Q: How can an antibody complement a surface where arginines and acidic residues lie among glycines, serines and nonpolar patches? That is the problem posed by this site on a Myxococcales bacterium protein, annotated as beta-lactamase hydrolase-like protein phosphatase-like domain-containing protein.

The target is: MADAPRIDIYEARYPFPGVMTAGQPTPAQMKAAVEAGYRLLINLRGHGEVDVDEAPGRAESLGATYVHIPVDGPSGVTLENARRLAAALADADARPAMVYCGSSNRVGALFALKARFLDGASVDEALEQGRAAGLLGLEGYVRQLLQG

The starting antibody Fv is: VH: QVQLVQSGAEVKKPGSSVKVSCKASGGTFNYFELSWVRQAPGQGLEWMGWIHAGNGNTNYAQKFQGRVIITADESSNTAYMELNSLKSEDTAVYYCAKAPPYNDDYDDDSYLLPFDIWGQGTMVTVSS VL: DIVLTQTPLSLPVSLGDQASISCRSSQSLQTIFGNNYLHWYLQKPGQSPKLLIYKASNRESGVPDRFSGSGSGTDFTLKISRVEAEDLGVYFCSQRDLLLRTTFGAGTKLELK

The two are predicted to dock like this:
Amino acid sequence: MADAPRIDIYEARYPFPGVMTAGQPTPAQMKAAVEAGYRLLINLRGHGEVDVDEAPGRAESLGATYVHIPVDGPSGVTLENARRLAAALADADARPAMVYCGSSNRVGALFALKARFLDGASVDEALEQGRAAGLLGLEGYVRQLLQG
Amino acid sequence: QVQLVQSGAEVKKPGSSVKVSCKASGGTFNYFELSWVRQAPGQGLEWMGWIHAGNGNTNYAQKFQGRVIITADESSNTAYMELNSLKSEDTAVYYCAKAPPYNDDYDDDSYLLPFDIWGQGTMVTVSS
Amino acid sequence: DIVLTQTPLSLPVSLGDQASISCRSSQSLQTIFGNNYLHWYLQKPGQSPKLLIYKASNRESGVPDRFSGSGSGTDFTLKISRVEAEDLGVYFCSQRDLLLRTTFGAGTKLELK
């Protein structure tokens, strides 16, 4: 299983094998990540957020696979989107992967839902995995979702 | 710049339903989180629920669960609130209101920001 | 459920007076980032509510600086340094809870003596 190369991106974390979670990369940082070996770029920014229109073309020109799973704030923190995240990460050829949003907070939120509802973790284990992936300001909301 | 324009006043009989519309102009409708808030005559404000126009997800206040249906139609930039099984105590002005889009570039907790744009209100009178 | 308690419910004033309105929350509204998500609206007679103050102390664009908000945690205050006729109406505090539901205080009617 490939390691996740270390790239100096805002709020970068390496919570799982072959996975970096982070805030918004610059175009240069995205290029550096792909040159370092990242094969999959998953953008969780919602509709109309910065770089959302430009990121797919940039990723394709760099030779990386790009997946957009729009998380429009709390309304986008859903089991459906957690399933989309899990499906994107299930392809062994799609590693190393970078999963990002503005601050990695929404990334942490979806990983918590994935852990709880798709991987069978307890509420506490799921929150721990979410925090490791960047969950912060959405934690209160996510805790409510994990208990329901 | 963003404006929310609601449908006109309605008079209804008990037991019937009402469907109030809220048409957005300016901005991009798919980005909006829209809430419905009502105010009985001489009373305070009571939140009913929200919808995110882009993904259709809703959240309803417990008091209205099972009686309220909130929908959004992207093709017309219009949200709707339908209240069923009307009673005289449902007589109120019904407002739609918009919160700012979530943005965790600066504040991870910005989903807690207040309504910045309100519709003009729709008076619904339920009388026998 | 979070309850917001406003006092007073009615505040008679003369034009030019200072006015002060309290809002108390049954639970802290301070987030782990130190932000206090308590908001104030003014509803003038016959009008929709209008946002005045967000996050306890921030004036919305176009709101005169005679309005100020303060407080943290559970105790919040809205002050008007010199009441003008256009300030008359009902003031509501508001918050959004962890279930993403919005609640309002009962309102404080600012009215002429």

A: Every structure and binding effect here comes from a prediction model, so each is presumably a fair guess, and none is a measurement. Antibody residues carry the prefix VH or VL, and unprefixed residues are the target's. Numbering is sequential along each chain.

Q: What does VH Y31L + VH L113G do?

A: The pair is predicted to strengthen binding and enters the parent sequence, the best design so far, on which each step builds. In CDR-H1, VH Y31 rests against H47 and G48 and hydrogen-bonds to the G48 backbone, while leucine keeps only the packing on G48. VH 113, in CDR-H3, makes no lasting contact either way. The contacts don't explain the gain, and neither substitution can be credited alone.

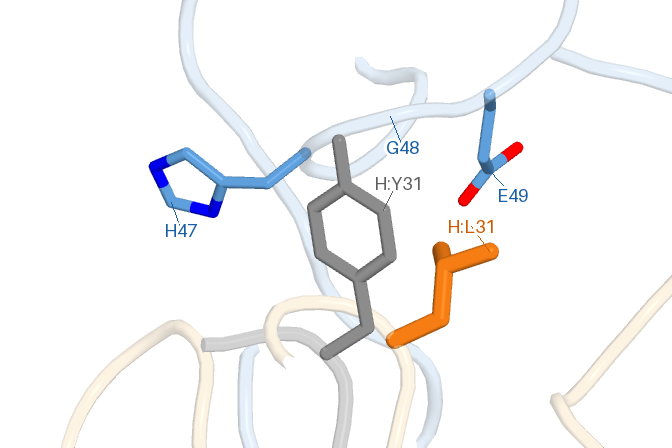
VH Y31L, with the old side chain gray, the new one orange, and target residues H47, G48 and E49 blue. These views use one predicted model apiece and draw its polar contacts as dashes; the description keeps to bonds found in a majority of the models.

Q: And VH D104R, in CDR-H3?

A: It is far less likely to bind, by the model. The aspartate forms a salt bridge with R106 and hydrogen bonds with G102 and S103, whereas the variant cannot be placed reliably. A positive charge facing R106 probably turns attraction into repulsion.

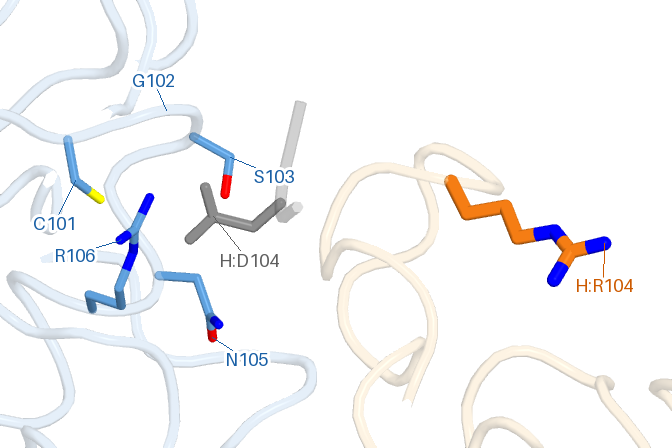
VH D104R laid onto the earlier design's pose, near G102, S103 and R106.

Q: How does VH Y102W + VH D104S fare?

A: It scores far below the parent sequence, with no trustworthy pose. In CDR-H3, VH Y102 nestles against G73, P74, R106 and L138 and hydrogen-bonds to N105. Tryptophan is bulkier and lacks the hydroxyl, while serine cannot keep the salt bridge from VH D104. Either could be responsible.

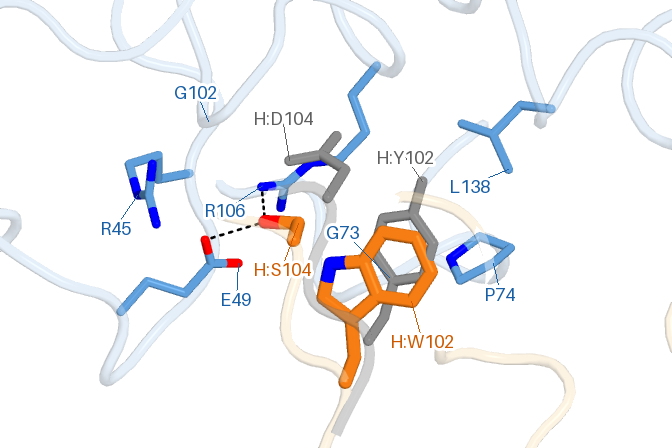
VH Y102W + VH D104S, with G73, P74, G102, R106 and L138.

Q: What about VH D108L, further along that loop?

A: The calculation strongly disfavors it. The aspartate hydrogen-bonds to S103 and lies against N105 and G137, and the variant has no dependable placement. Leucine cannot make that bond and may be a poor match for such polar neighbors.

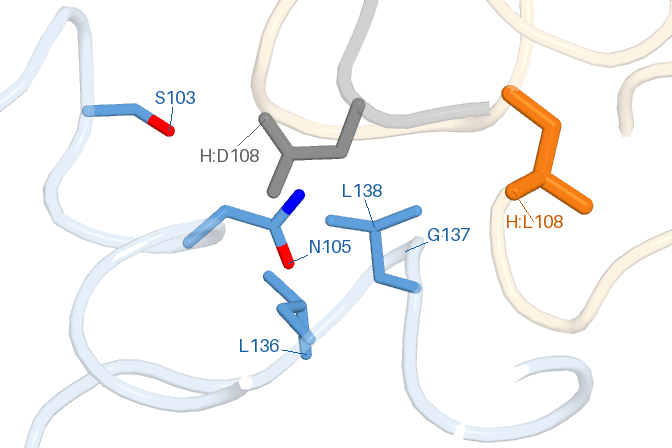
VH D108L laid onto the earlier design's pose, beside S103, N105 and G137.

Q: What follows from VH Y111S?

A: It is predicted to weaken binding greatly. This CDR-H3 tyrosine covers P74 and L138 and hydrogen-bonds to the G137 backbone. With serine, the pose becomes uncertain. Serine retains a hydroxyl, but is presumably too short to reach that backbone or shield the nonpolar patch.

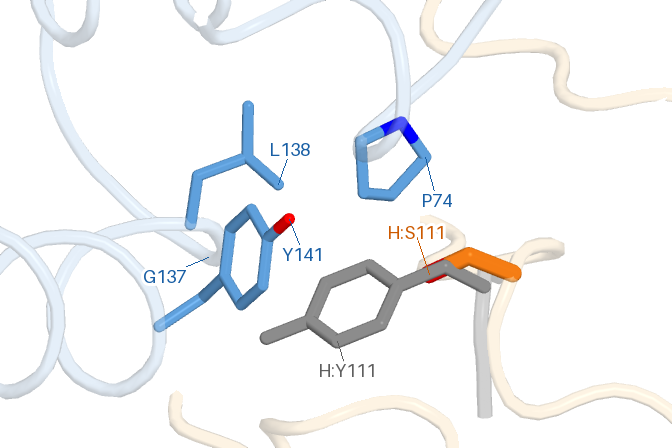
VH Y111S, with P74, G137, L138 and Y141.

Q: And VH N30Q, in CDR-H1?

A: The modelled interface improves, and the substitution is kept. Both amides lean on H47, so the contacts show no clear cause. Glutamine's extra methylene may allow a more comfortable fit.

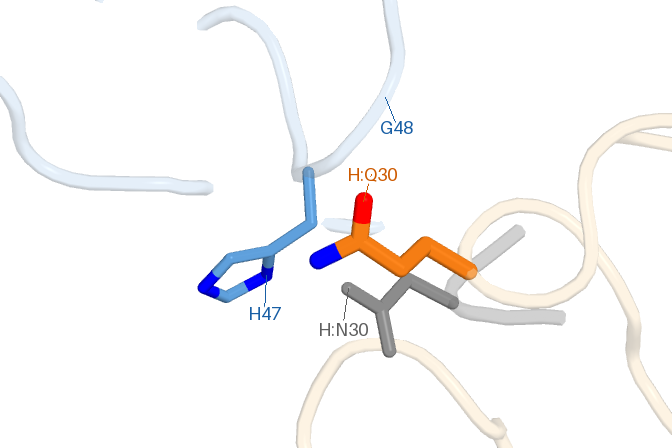
VH N30Q, beside H47 and G48.

Q: What happens with VH A99M + VL L98Y?

A: The pair scores above the parent sequence and is carried forward. In CDR-L3, VL L98 touches G140, and tyrosine extends that contact to Y141. VH 99, in CDR-H3, has no persistent target contact before or after. Elsewhere, VH Y111 gains packing on G137, while VH Y102 loses L138 and VH D108 loses N105. The broader ring plausibly helps, but this step cannot separate the substitutions.

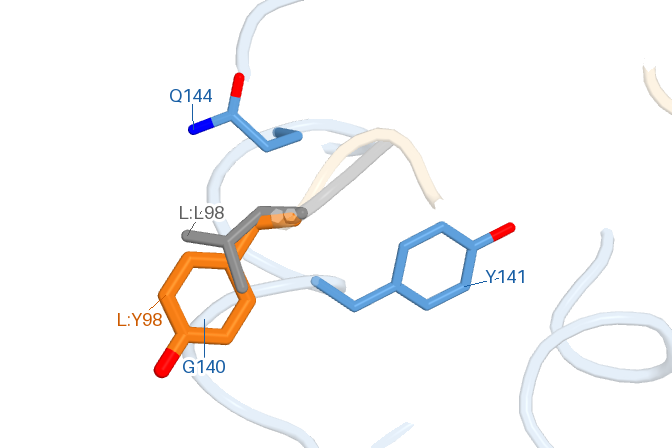
VL L98Y, with G140, Y141 and Q144.

Q: How about VL F33L + VL L99D?

A: Predicted binding is essentially unchanged, so the parent sequence stays. In CDR-L1, leucine meets L136 and G137 as phenylalanine does. In CDR-L3, aspartate trades packing on Q144 for a hydrogen bond to it. VH D104 and VH D108 also gain hydrogen bonds, without net benefit. Both substitutions may be tolerated, or their effects may cancel.

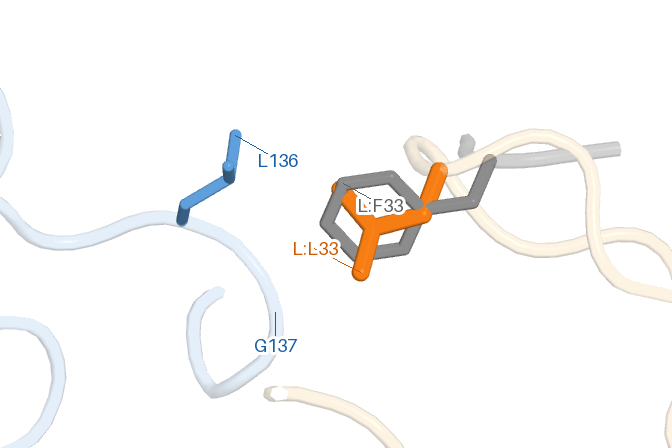
VL F33L, beside L136 and G137.

Q: What does VH D104L do?

A: The modelled interface deteriorates sharply. Leucine settles against G73, P74 and R106, with a backbone hydrogen bond to N105, but the salt bridge disappears. VH D105 ends up near the like-charged E49, and VH Q30, VH L31 and VH H52 lose contacts. Together with the arginine and serine variants, this suggests that R106 needs an acidic partner, for which packing is no replacement.

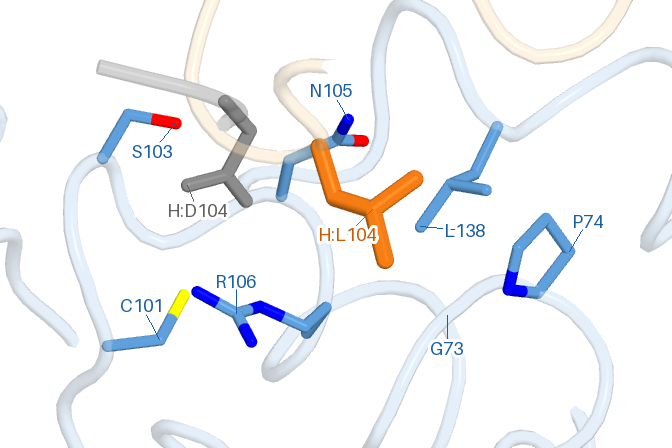
VH D104L, with G73, P74, S103, N105 and R106.

Q: And VH L31Y + VH N55S?

A: This design is much less likely to bind, by the model. VH L31 now lies against G48 and E49, whereas tyrosine packs against H47 and G48 and hydrogen-bonds to their backbones. In CDR-H2, VH N55 hydrogen-bonds to D72 and S75, but serine only grazes S75. VH Q30 and VH G54 also lose H47. Serine's shorter reach may be costly, though the tyrosine could share the blame.

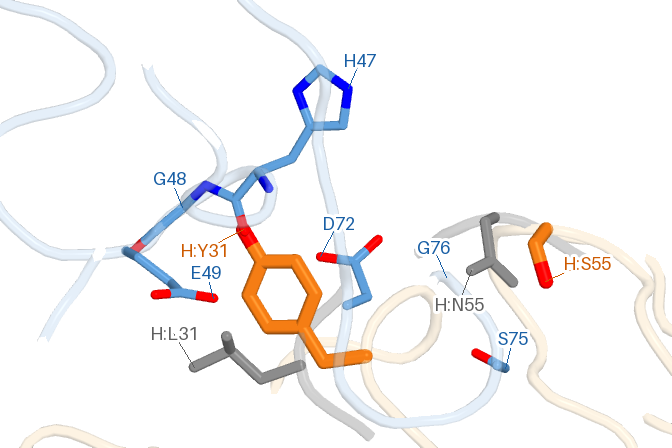
VH L31Y + VH N55S, with H47, G48, E49, D72 and S75.

Q: What is the effect of VL Y98N?

A: It scores below the parent sequence. Asparagine keeps G140 but loses Y141, and contacts gained by VH Y102 and VH D104 do not compensate. Since VH M99 is still present, this supports a contribution from the tyrosine itself, probably through its ring meeting Y141.

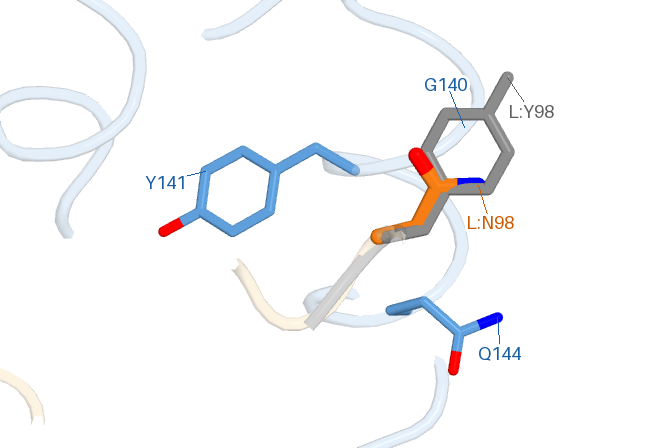
VL Y98N, near G140, Y141 and Q144.

Q: How does VH D105R, in CDR-H3, turn out?

A: It is heavily disfavored by the calculation. The aspartate's salt bridge with R45 gives way to a backbone hydrogen bond, and the new arginine rests on Q24. The antibody shifts, and VH Q30 and VH G54 lose H47. Charge repulsion from R45 is a likely cause.

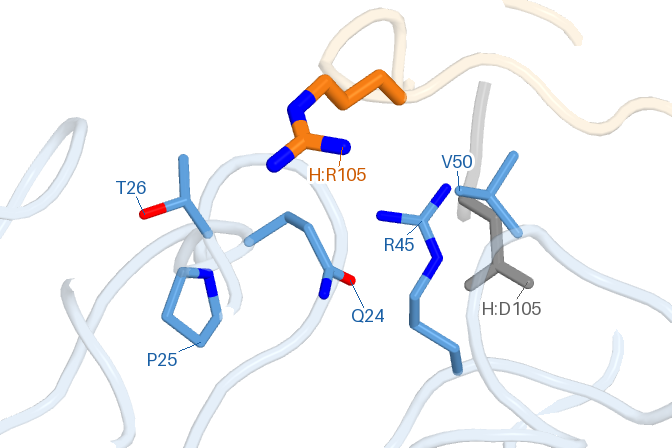
VH D105R, with the old binder laid onto the new pose, near Q24 and R45.

Q: What about VH L31H?

A: It is predicted to weaken binding. Histidine keeps G48 and adds a hydrogen bond to the H47 backbone, but gives up E49. Despite gains in CDR-H3, VH G54 loses its bond to H47 and VH N55 its packing on D72. As with tyrosine, a ring bonding to H47 may unsettle nearby CDR-H2.

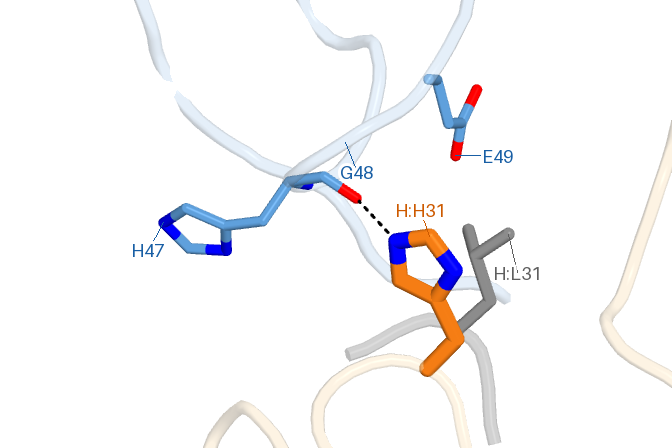
VH L31H, beside H47, G48 and E49.

Q: And VH G54V + VL Y98T?

A: The pair scores far below the parent sequence. In CDR-H2, valine replaces glycine's backbone hydrogen bond to H47 with packing, and neighboring VH N55 lets go of D72. Threonine, like asparagine, reaches G140 but not Y141. Crowding by valine may compound the loss of the ring, though their shares are unknown.

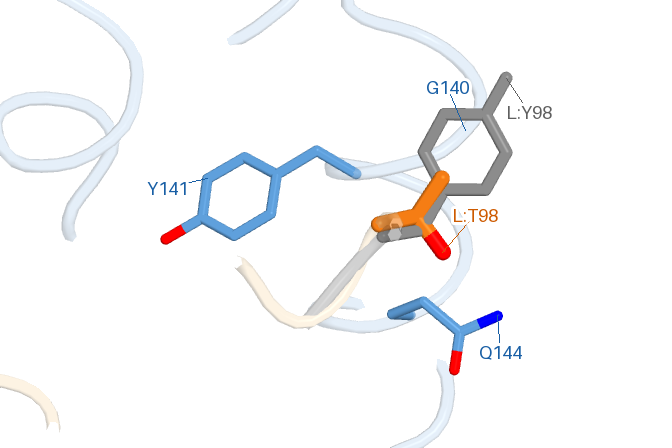
VL Y98T, with G140, Y141 and Q144.

Q: What comes of VH G54A + VH Y102M?

A: The modelled interface deteriorates severely. Alanine touches H47 and D72 but lacks glycine's backbone bond. Methionine retains only P74, giving up G73, R106 and the hydrogen bond to N105. A flexible chain probably fills this spot less well than tyrosine, but neither substitution is isolated.

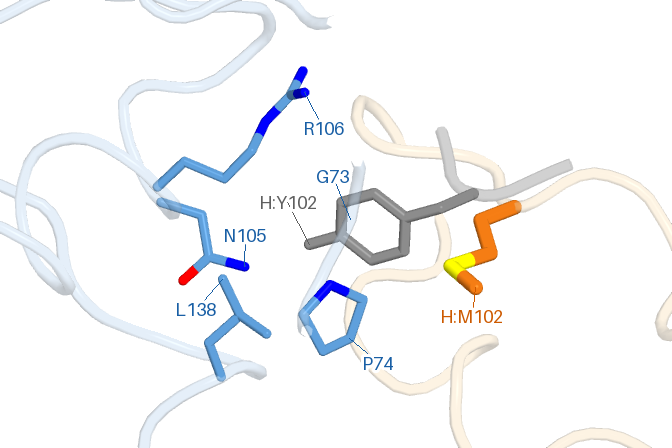
VH Y102M, with G73, P74, N105, R106 and L138.

Q: Which design is best overall?

A: The one carrying VH N30Q + VH Y31L + VH A99M + VH L113G + VL L98Y. It scores far above the start, and its interface is predicted with confidence.

Its sequence is: VH: QVQLVQSGAEVKKPGSSVKVSCKASGGTFQLFELSWVRQAPGQGLEWMGWIHAGNGNTNYAQKFQGRVIITADESSNTAYMELNSLKSEDTAVYYCAKMPPYNDDYDDDSYLGPFDIWGQGTMVTVSS VL: DIVLTQTPLSLPVSLGDQASISCRSSQSLQTIFGNNYLHWYLQKPGQSPKLLIYKASNRESGVPDRFSGSGSGTDFTLKISRVEAEDLGVYFCSQRDYLLRTTFGAGTKLELK

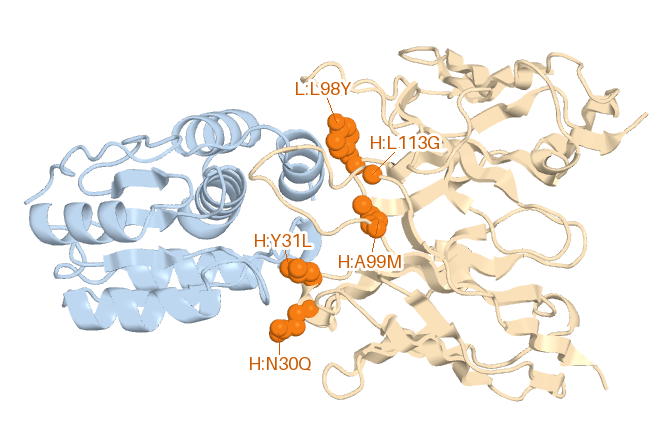
The whole final complex, with the target pale blue, the binder pale orange, and side chains that differ from the start as orange spheres.

Q: So what does this target want from a binder?

A: The predictions favor an acidic, aromatic CDR-H3. VH D104 and VH D105 pair with R106 and R45, while VH Y111 covers P74 and L138 and bonds to the G137 backbone. VH Y102 similarly combines packing with a hydrogen bond, though its evidence comes only from paired substitutions. Aspartate is also favored over leucine at VH 108, although it has no steady contact in the final model.

Around that core, the predictions favor glutamine at VH 30, leucine at VH 31, and a tyrosine at VL 98 that reaches Y141. Less directly, they support keeping VH G54 and VH N55 for their hydrogen bonds to H47, D72 and S75. They disfavor making the arginine-facing aspartates positive or nonpolar, shrinking the interface tyrosines, and adding a hydrogen bond at the expense of neighboring contacts.